Q: A lone tryptophan sits among the helices of this binding site on a YecA family protein. How do mutations in a 63-residue minibinder change its fit there?

Target: MSHAPLSDADYQRLAATLARFRAQGAMSLETLDGFFTALVCGPEPLRPTEALPLILGEAFDDDDAFHTEKQLEQFVSLLMGHWLDIAHTLAAGQPFQPWLDEDDSGAVHGNAWAEGFCTGMELLNDDWAALFDDEAEAQALVPIMALAFEHHPDPEMRPYLDAADPAQREAWLAGLSPSVGAIHRFFAAQRERIAAELAEAEAEDTPPASSRPARAPGKKPRRR

Starting binder: MNKDDLSPKGRAEYLKELFKFRREDERKLVKEAKEKAKDPENKFVKFLSKLEDKWVKKEYYGL

Predicted complex (target, then binder):
Amino acid sequence: MSHAPLSDADYQRLAATLARFRAQGAMSLETLDGFFTALVCGPEPLRPTEALPLILGEAFDDDDAFHTEKQLEQFVSLLMGHWLDIAHTLAAGQPFQPWLDEDDSGAVHGNAWAEGFCTGMELLNDDWAALFDDEAEAQALVPIMALAFEHHPDPEMRPYLDAADPAQREAWLAGLSPSVGAIHRFFAAQRERIAAELAEAEAEDTPPASSRPARAPGKKPRRR
Amino acid sequence: MNKDDLSPKGRAEYLKELFKFRREDERKLVKEAKEKAKDPENKFVKFLSKLEDKWVKKEYYGL
Repeated sequence: MSHAPLSDADYQRLAATLARFRAQGAMSLETLDGFFTALVCGPEPLRPTEALPLILGEAFDDDDAFHTEKQLEQFVSLLMGHWLDIAHTLAAGQPFQPWLDEDDSGAVHGNAWAEGFCTGMELLNDDWAALFDDEAEAQALVPIMALAFEHHPDPEMRPYLDAADPAQREAWLAGLSPSVGAIHRFFAAQRERIAAELAEAEAEDTPPASSRPARAPGKKPRRR
Repeated sequence: MNKDDLSPKGRAEYLKELFKFRREDERKLVKEAKEKAKDPENKFVKFLSKLEDKWVKKEYYGL
């Protein structure tokens, strides 16, 4: 059964609740959107409860963060709803649109979204290696990593920006949506290959002592 | 890592090194968060275990 999408008012409530905990290290909605997107599009599903200490920062350990169980339930429902909205968009093959905040001048920066995405990658760090090891598919990480490291304290980690080419940042921002789609498809395909290999291995591990010569001659084993 | 190597292989190796270079304190933060999420005495953990299993299994392939 599909879940009902969160309304604009629901997202405003989620953002407002996160803002209450900002001084305690909680994520912004922009950071959370990037973070959940990495969890959804990455190598294996991750329960959102494993992520709450990162989402809430010190508020996770603050018994006074929520005054009632109902307030806690409402917040958790908004988090789960946000995560499910992303999951349903990607599963349906629909274009993904990142939640990007504007500064006071109306400009979009995207750094917090990309930083959240990278934090999500860190939760399953070793499993993301499959993407980094695929030379062609790893290119999908370029806009995300460029934005995440754009203002890194170590200048050597920052992407090169040609001051005479302002379109470079705009290309990174425009690349976020197709990059998410590509990453999601990559890991979905990997999960399908692994599932098929496990099913084939199970069939081979059900050895009949009275094996029939029913296997088609010349059928090549499906391996690795 | 040579960030000037624009071949797909060179760029992939650069991205891999960049991600590995993430600060050690950030990795420690993530590791600590994973441990906190398992604390059976935390009221969020108690509450969420009931709700998350219902929602995640329903929406994620067999979870």

A: Every structure and effect on binding here is computed, a judgement from a modelled interface rather than a measurement.

Q: Which way does binding move on changing binder lysine 3 to isoleucine?

A: Upward, in the prediction, and this becomes the working design. The loop lysine only grazes target Glu156 and Arg158. Isoleucine lies against target Pro159 and Tyr160, with a backbone hydrogen bond to Pro159, and binder Asn2 and Asp4 also engage Tyr160. A nonpolar side chain probably suits those rings better.

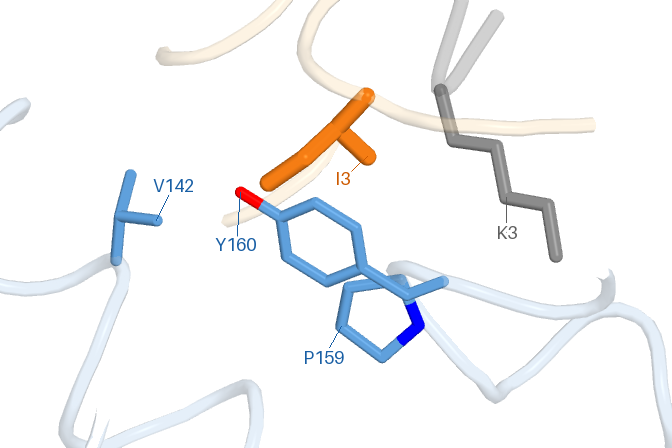
Lysine 3 (gray, overlaid on the new pose) to isoleucine (orange), with target Val142, Pro159 and Tyr160 in blue. In every panel, a dashed line is a polar contact in that particular model; the text follows the consensus of the predictions, so the two can differ.

Q: Does tyrosine 14 to phenylalanine compromise binding?

A: No, predicted binding roughly matches, and the working design keeps tyrosine. This first-helix ring loses its hydrogen bonds to the backbone of target Glu156 and Arg158 but still meets Pro159, suggesting the hydroxyl is dispensable.

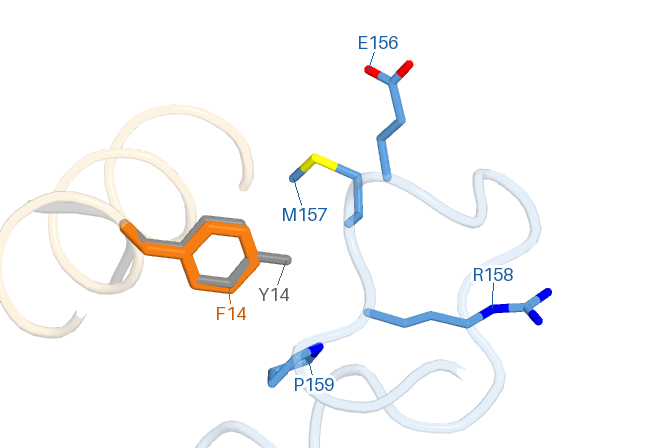
Tyrosine 14 to phenylalanine, beside target Glu156, Arg158 and Pro159.

Q: Would you expect alanine 12 to tyrosine to destabilise the complex?

A: Yes, the model favors keeping alanine. Tyrosine extends from the first helix onto target Phe132, Glu135 and Ala138, which alanine hardly reaches. However, binder Arg11 loses its hydrogen bond to target Gln139, and binder Lys16 leaves target Phe132, so the bulk may displace useful neighbours.

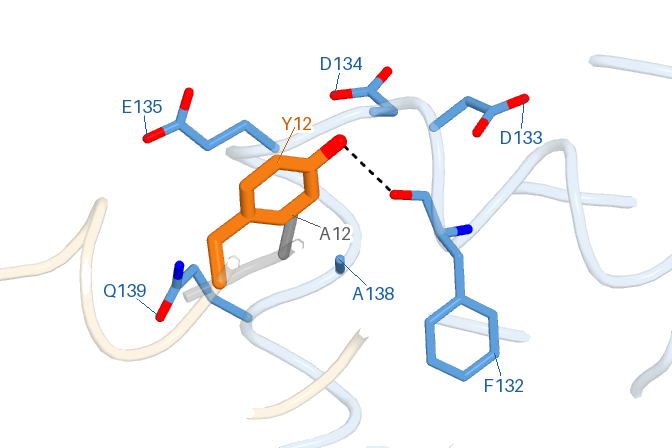
Alanine 12 to tyrosine, near target Phe132, Glu135, Ala138 and Gln139.

Q: How would arginine 22 to glycine change the interaction?

A: It is predicted to strengthen it, and glycine carries forward. At the first helix's end, arginine rests on target Cys118 and Phe149. Glycine's backbone hydrogen-bonds to target His152, while binder Arg23 takes over the vacated surface and bonds to target Thr119. Removing one side chain apparently makes room for a better-placed one.

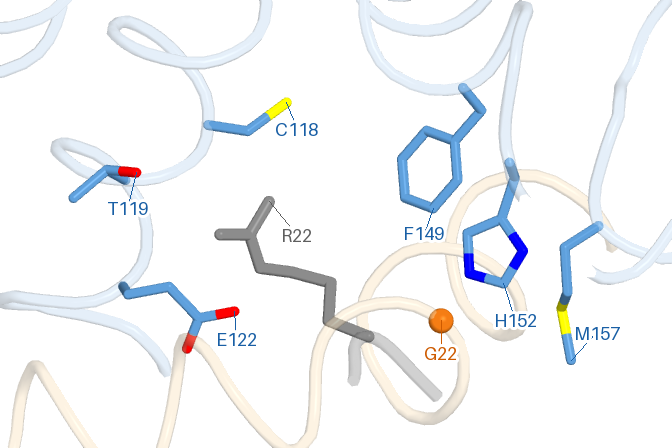
Arginine 22 to glycine, with target Cys118, Thr119, Phe149 and His152.

Q: Summarise the consequence of tyrosine 14 to arginine, phenylalanine 21 to leucine, glutamate 26 to phenylalanine and leucine 63 to isoleucine.

A: Reduced predicted binding, so the variant is dropped. Arg14 lacks the ring's contact with target Pro159, Phe26 in the second helix cannot keep glutamate's hydrogen bond to target Thr119, and terminal Ile63 leaves target Ala87. Leu21 does sit more closely on target Met157. No single mutation can be blamed.

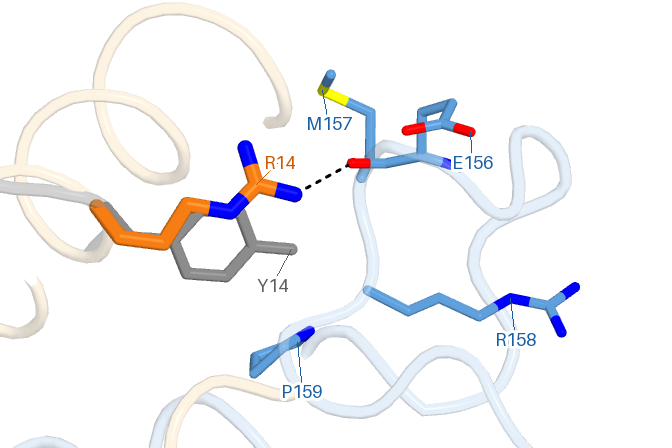
Tyrosine 14 to arginine, beside target Glu156 through Pro159.

Q: What is expected from leucine 15 to phenylalanine, asparagine 42 to leucine, leucine 48 to histidine and tryptophan 55 to tyrosine?

A: Diminished binding is expected, and none is kept. Phe15 adds target Val142, but Leu42 in the loop forfeits a hydrogen bond to target Phe60's backbone. In the third helix, His48 and Tyr55 both lose target Val76, though Tyr55 bonds to target Ser77 and meets Met80. Poorer nonpolar coverage may contribute.

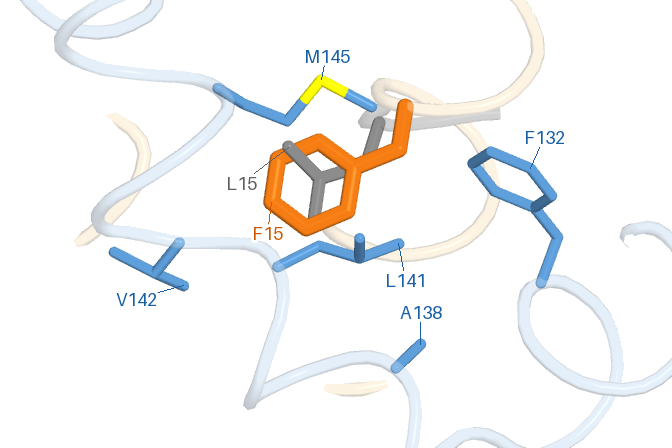
Leucine 15 to phenylalanine, among target Phe132, Leu141, Val142 and Met145.

Q: In which direction do phenylalanine 21 to tyrosine, phenylalanine 47 to alanine and tyrosine 60 to phenylalanine take binding?

A: Computed binding improves, and all three enter the working design. Third-helix position 47 trades target Glu69, Leu72 and Glu73 for Val76, while binder Phe44, Val45 and Leu48 gain nonpolar contacts. Position 21 still only brushes target Met157, and binder position 60 has no lasting partner either way. The helix may settle better, but the cause isn't isolated.

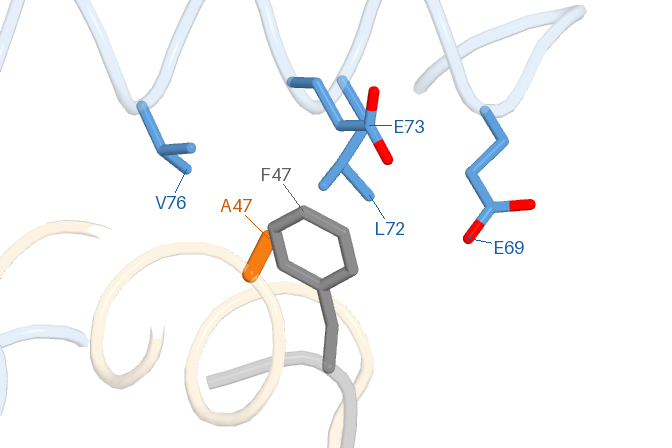
Phenylalanine 47 to alanine, facing target Glu69, Leu72, Glu73 and Val76.

Q: Is binding compromised by leucine 18 to isoleucine, asparagine 42 to methionine, valine 45 to glutamine and glutamate 52 to glutamine?

A: Yes, in the prediction, so the working design stands. Ile18 keeps leucine's partners, but Met42 and Gln45 both let go of target Phe60. Gln52 loses glutamate's hydrogen bonds to target Thr49 and its contacts with Arg47 and Met80. Together these losses plausibly loosen the third helix and preceding loop.

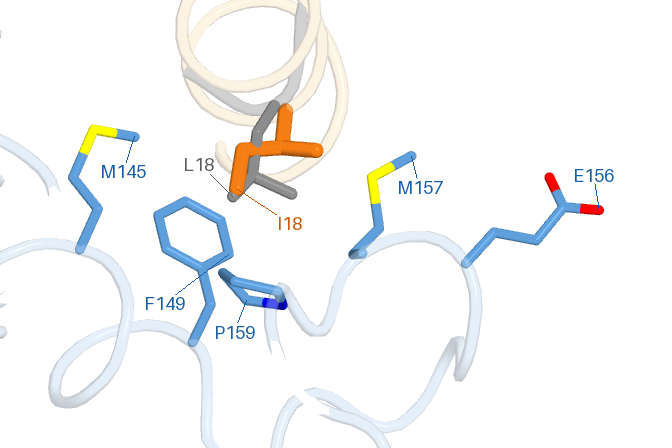
Leucine 18 to isoleucine, against target Met145, Phe149, Met157 and Pro159.

Q: Would leucine 18 to methionine, phenylalanine 19 to serine, glycine 22 to phenylalanine and phenylalanine 44 to alanine destabilise the complex?

A: Yes, the predicted loss is large, and the variant is discarded. Third-helix Phe44 fills a hydrophobic target pocket including Leu52, Leu56, Phe60, Phe66 and Leu72, which alanine scarcely reaches. Ser19 loses target Met121 and Glu122, Met18 loses target Pro159, and Phe22 exchanges the bond to target His152 for contact with Cys118 and Glu122. Removing two well-packed rings is a likely, though unseparated, cause.

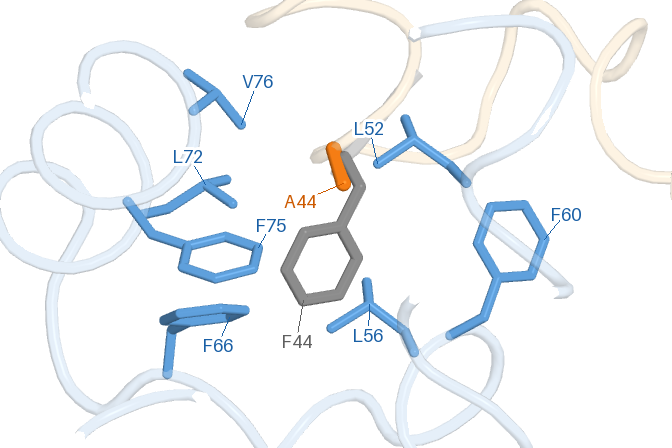
Phenylalanine 44 to alanine, amid target Leu52, Leu56, Phe60, Phe66 and Leu72.

Q: How would aspartate 4 to isoleucine, proline 8 to histidine, tyrosine 14 to valine and alanine 33 to leucine alter the interaction?

A: They weaken it in the model and are left behind. Ile4, His8 and Val14 give up hydrogen bonds to target Tyr160, Gln139 and the Glu156 loop respectively, while second-helix Leu33 retains target Pro53 and Leu54. The binder's amino-terminal region seems less well anchored.

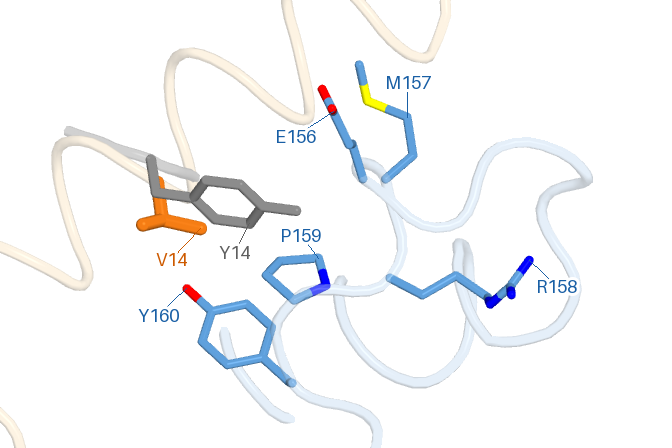
Tyrosine 14 to valine, beside target Glu156 through Tyr160.

Q: What is the consequence of binder phenylalanine 60 to tyrosine alone?

A: Essentially unaltered predicted binding, so phenylalanine stays. Neither ring holds a persistent target contact from this end of the third helix, which may explain the indifference.

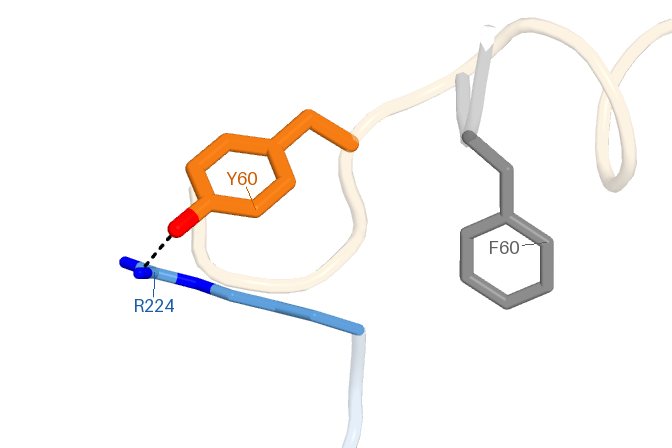
Phenylalanine 60 to tyrosine, overlaid, with target Arg224.

Q: What outcome is expected for isoleucine 3 to tryptophan, leucine 15 to tryptophan and phenylalanine 44 to valine?

A: Diminished binding is predicted, and none carries forward. Trp3 loses target Val142 and Pro159, while Trp15 leaves target Phe132 and reaches those same residues, perhaps crowding out the binder's opening loop. The smaller Val44 no longer touches target Phe60 or Phe75.

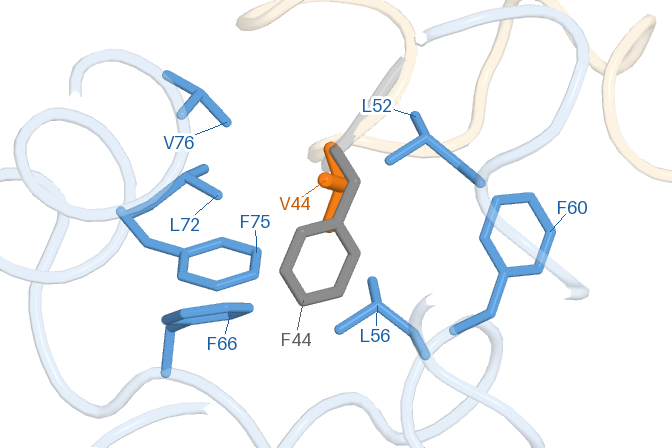
Phenylalanine 44 to valine, amid target Leu52, Phe60, Phe66 and Phe75.

Q: Does arginine 23 to histidine move binding up or down?

A: Neither, by the computation, so arginine remains. Both loop residues cover target Cys118 and Phe149. Histidine replaces hydrogen bonds to target Glu115 and Thr119 with one to Glu122, apparently an even trade.

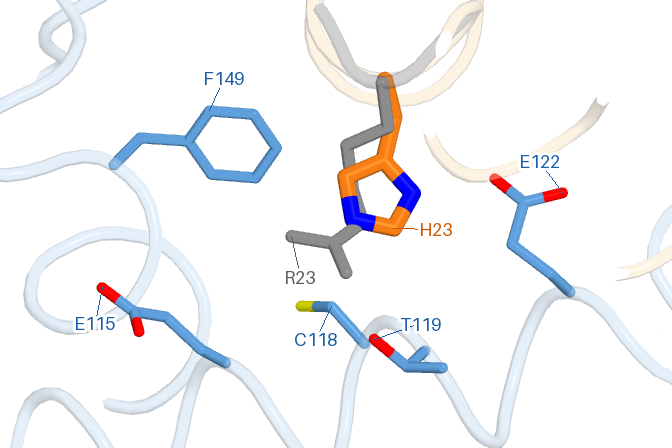
Arginine 23 to histidine, near target Cys118, Thr119, Glu122 and Phe149.

Q: Do alanine 47 to phenylalanine, glutamate 59 to isoleucine, phenylalanine 60 to tyrosine and leucine 63 to glutamate compromise binding?

A: No, they are a predicted improvement and join the working design. Binder positions 59 and 60, previously unengaged, now both meet the target's tryptophan, Trp83. Ile59 also touches target Leu84, and Tyr60 hydrogen-bonds to the backbone of target Leu39 and Leu46. Phe47 regains target Leu72 and Glu73, while Glu63 makes little contact. Since Tyr60 alone changes little, nonpolar Ile59 may help seat it, but the credit belongs to the group.

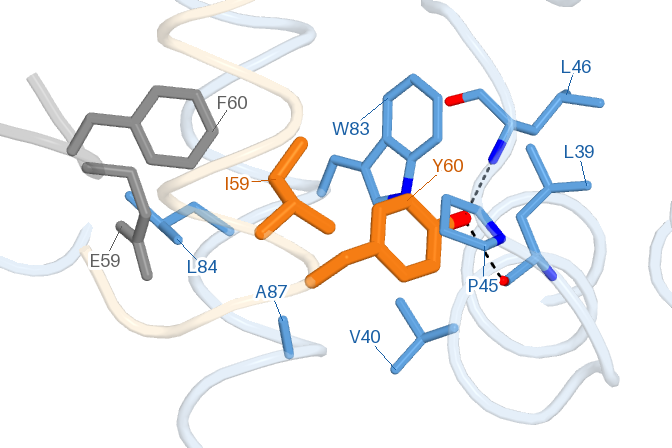
Phenylalanine 60 to tyrosine and glutamate 59 to isoleucine, overlaid, with target Leu39, Leu46, Trp83 and Leu84.

Q: Would phenylalanine 19 to leucine destabilise the complex?

A: No, modelled stability is about the same, and phenylalanine is retained. From the first helix, leucine still reaches target Met121, Glu122 and Phe132 and adds Cys118, so an aromatic ring seems unnecessary.

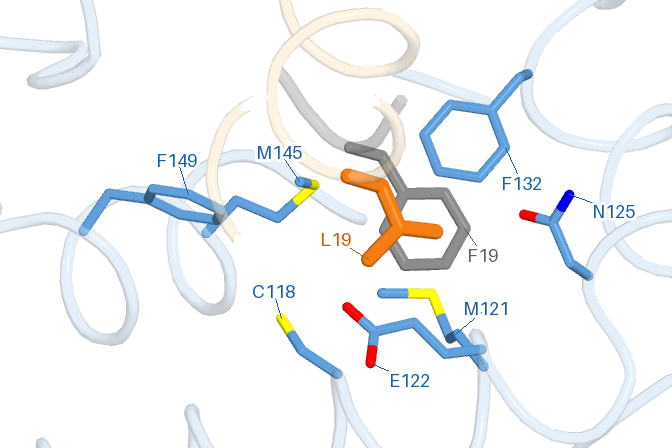
Phenylalanine 19 to leucine, against target Cys118, Met121, Glu122 and Phe132.

Q: How would tryptophan 55 to methionine change the interaction?

A: Little change is predicted, and tryptophan stays. Both side chains lie on target Met80 and Leu84, a greasy patch that methionine apparently covers adequately.

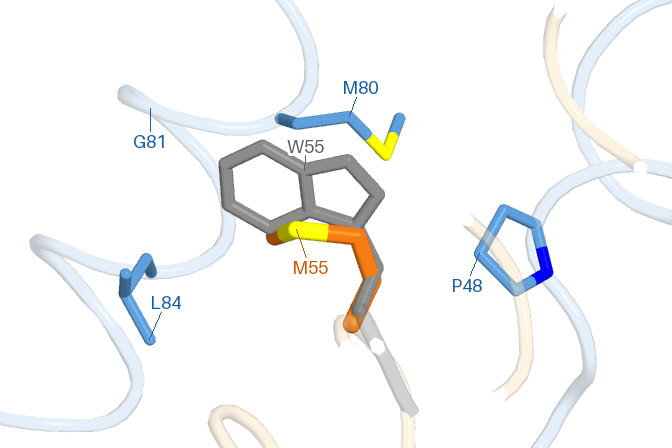
Tryptophan 55 to methionine, beside target Met80 and Leu84.

Q: Which design comes out best overall?

A: The one carrying Ile3, Tyr21, Gly22, Ile59 and Glu63, with Phe47 and Tyr60 restored. Its interface is confidently modelled, and its predicted binding is far better than the starting binder's.

Final binder: MNIDDLSPKGRAEYLKELFKYGREDERKLVKEAKEKAKDPENKFVKFLSKLEDKWVKKIYYGE

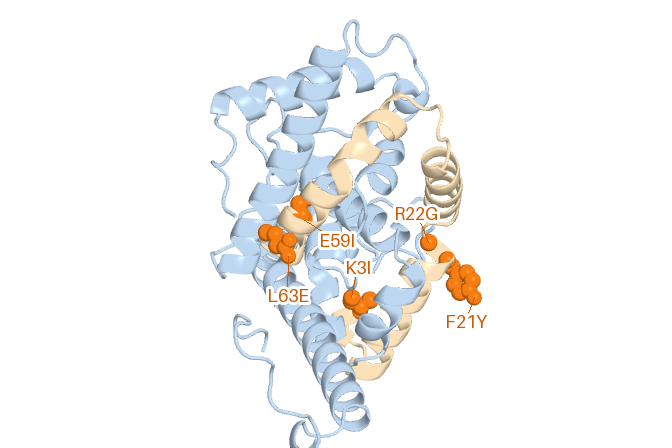
The final complex, with the target pale blue, the binder pale orange and side chains differing from the start as orange spheres.

Q: So what does this target want from a binder?

A: The predictions favor well-sized hydrophobic side chains along a broad interface. That means isoleucine at 3 against target Pro159 and Tyr160, a ring at 14, leucines at 15 and 18, and phenylalanine or leucine at 19. Glycine at 22 appears to leave room for arginine or histidine at 23.

Along the third helix, they favor Phe44 in its pocket, leucine at 48, tryptophan or methionine at 55, and Ile59 with Tyr60 around target Trp83. Binder Asp4, Asn42 and Glu52 supply hydrogen bonds worth preserving.

They disfavor tyrosine at 12 and, on evidence from combined mutations only, bulky rings at 3 and 15, shrinking 44, serine at 19, and removing those polar anchors.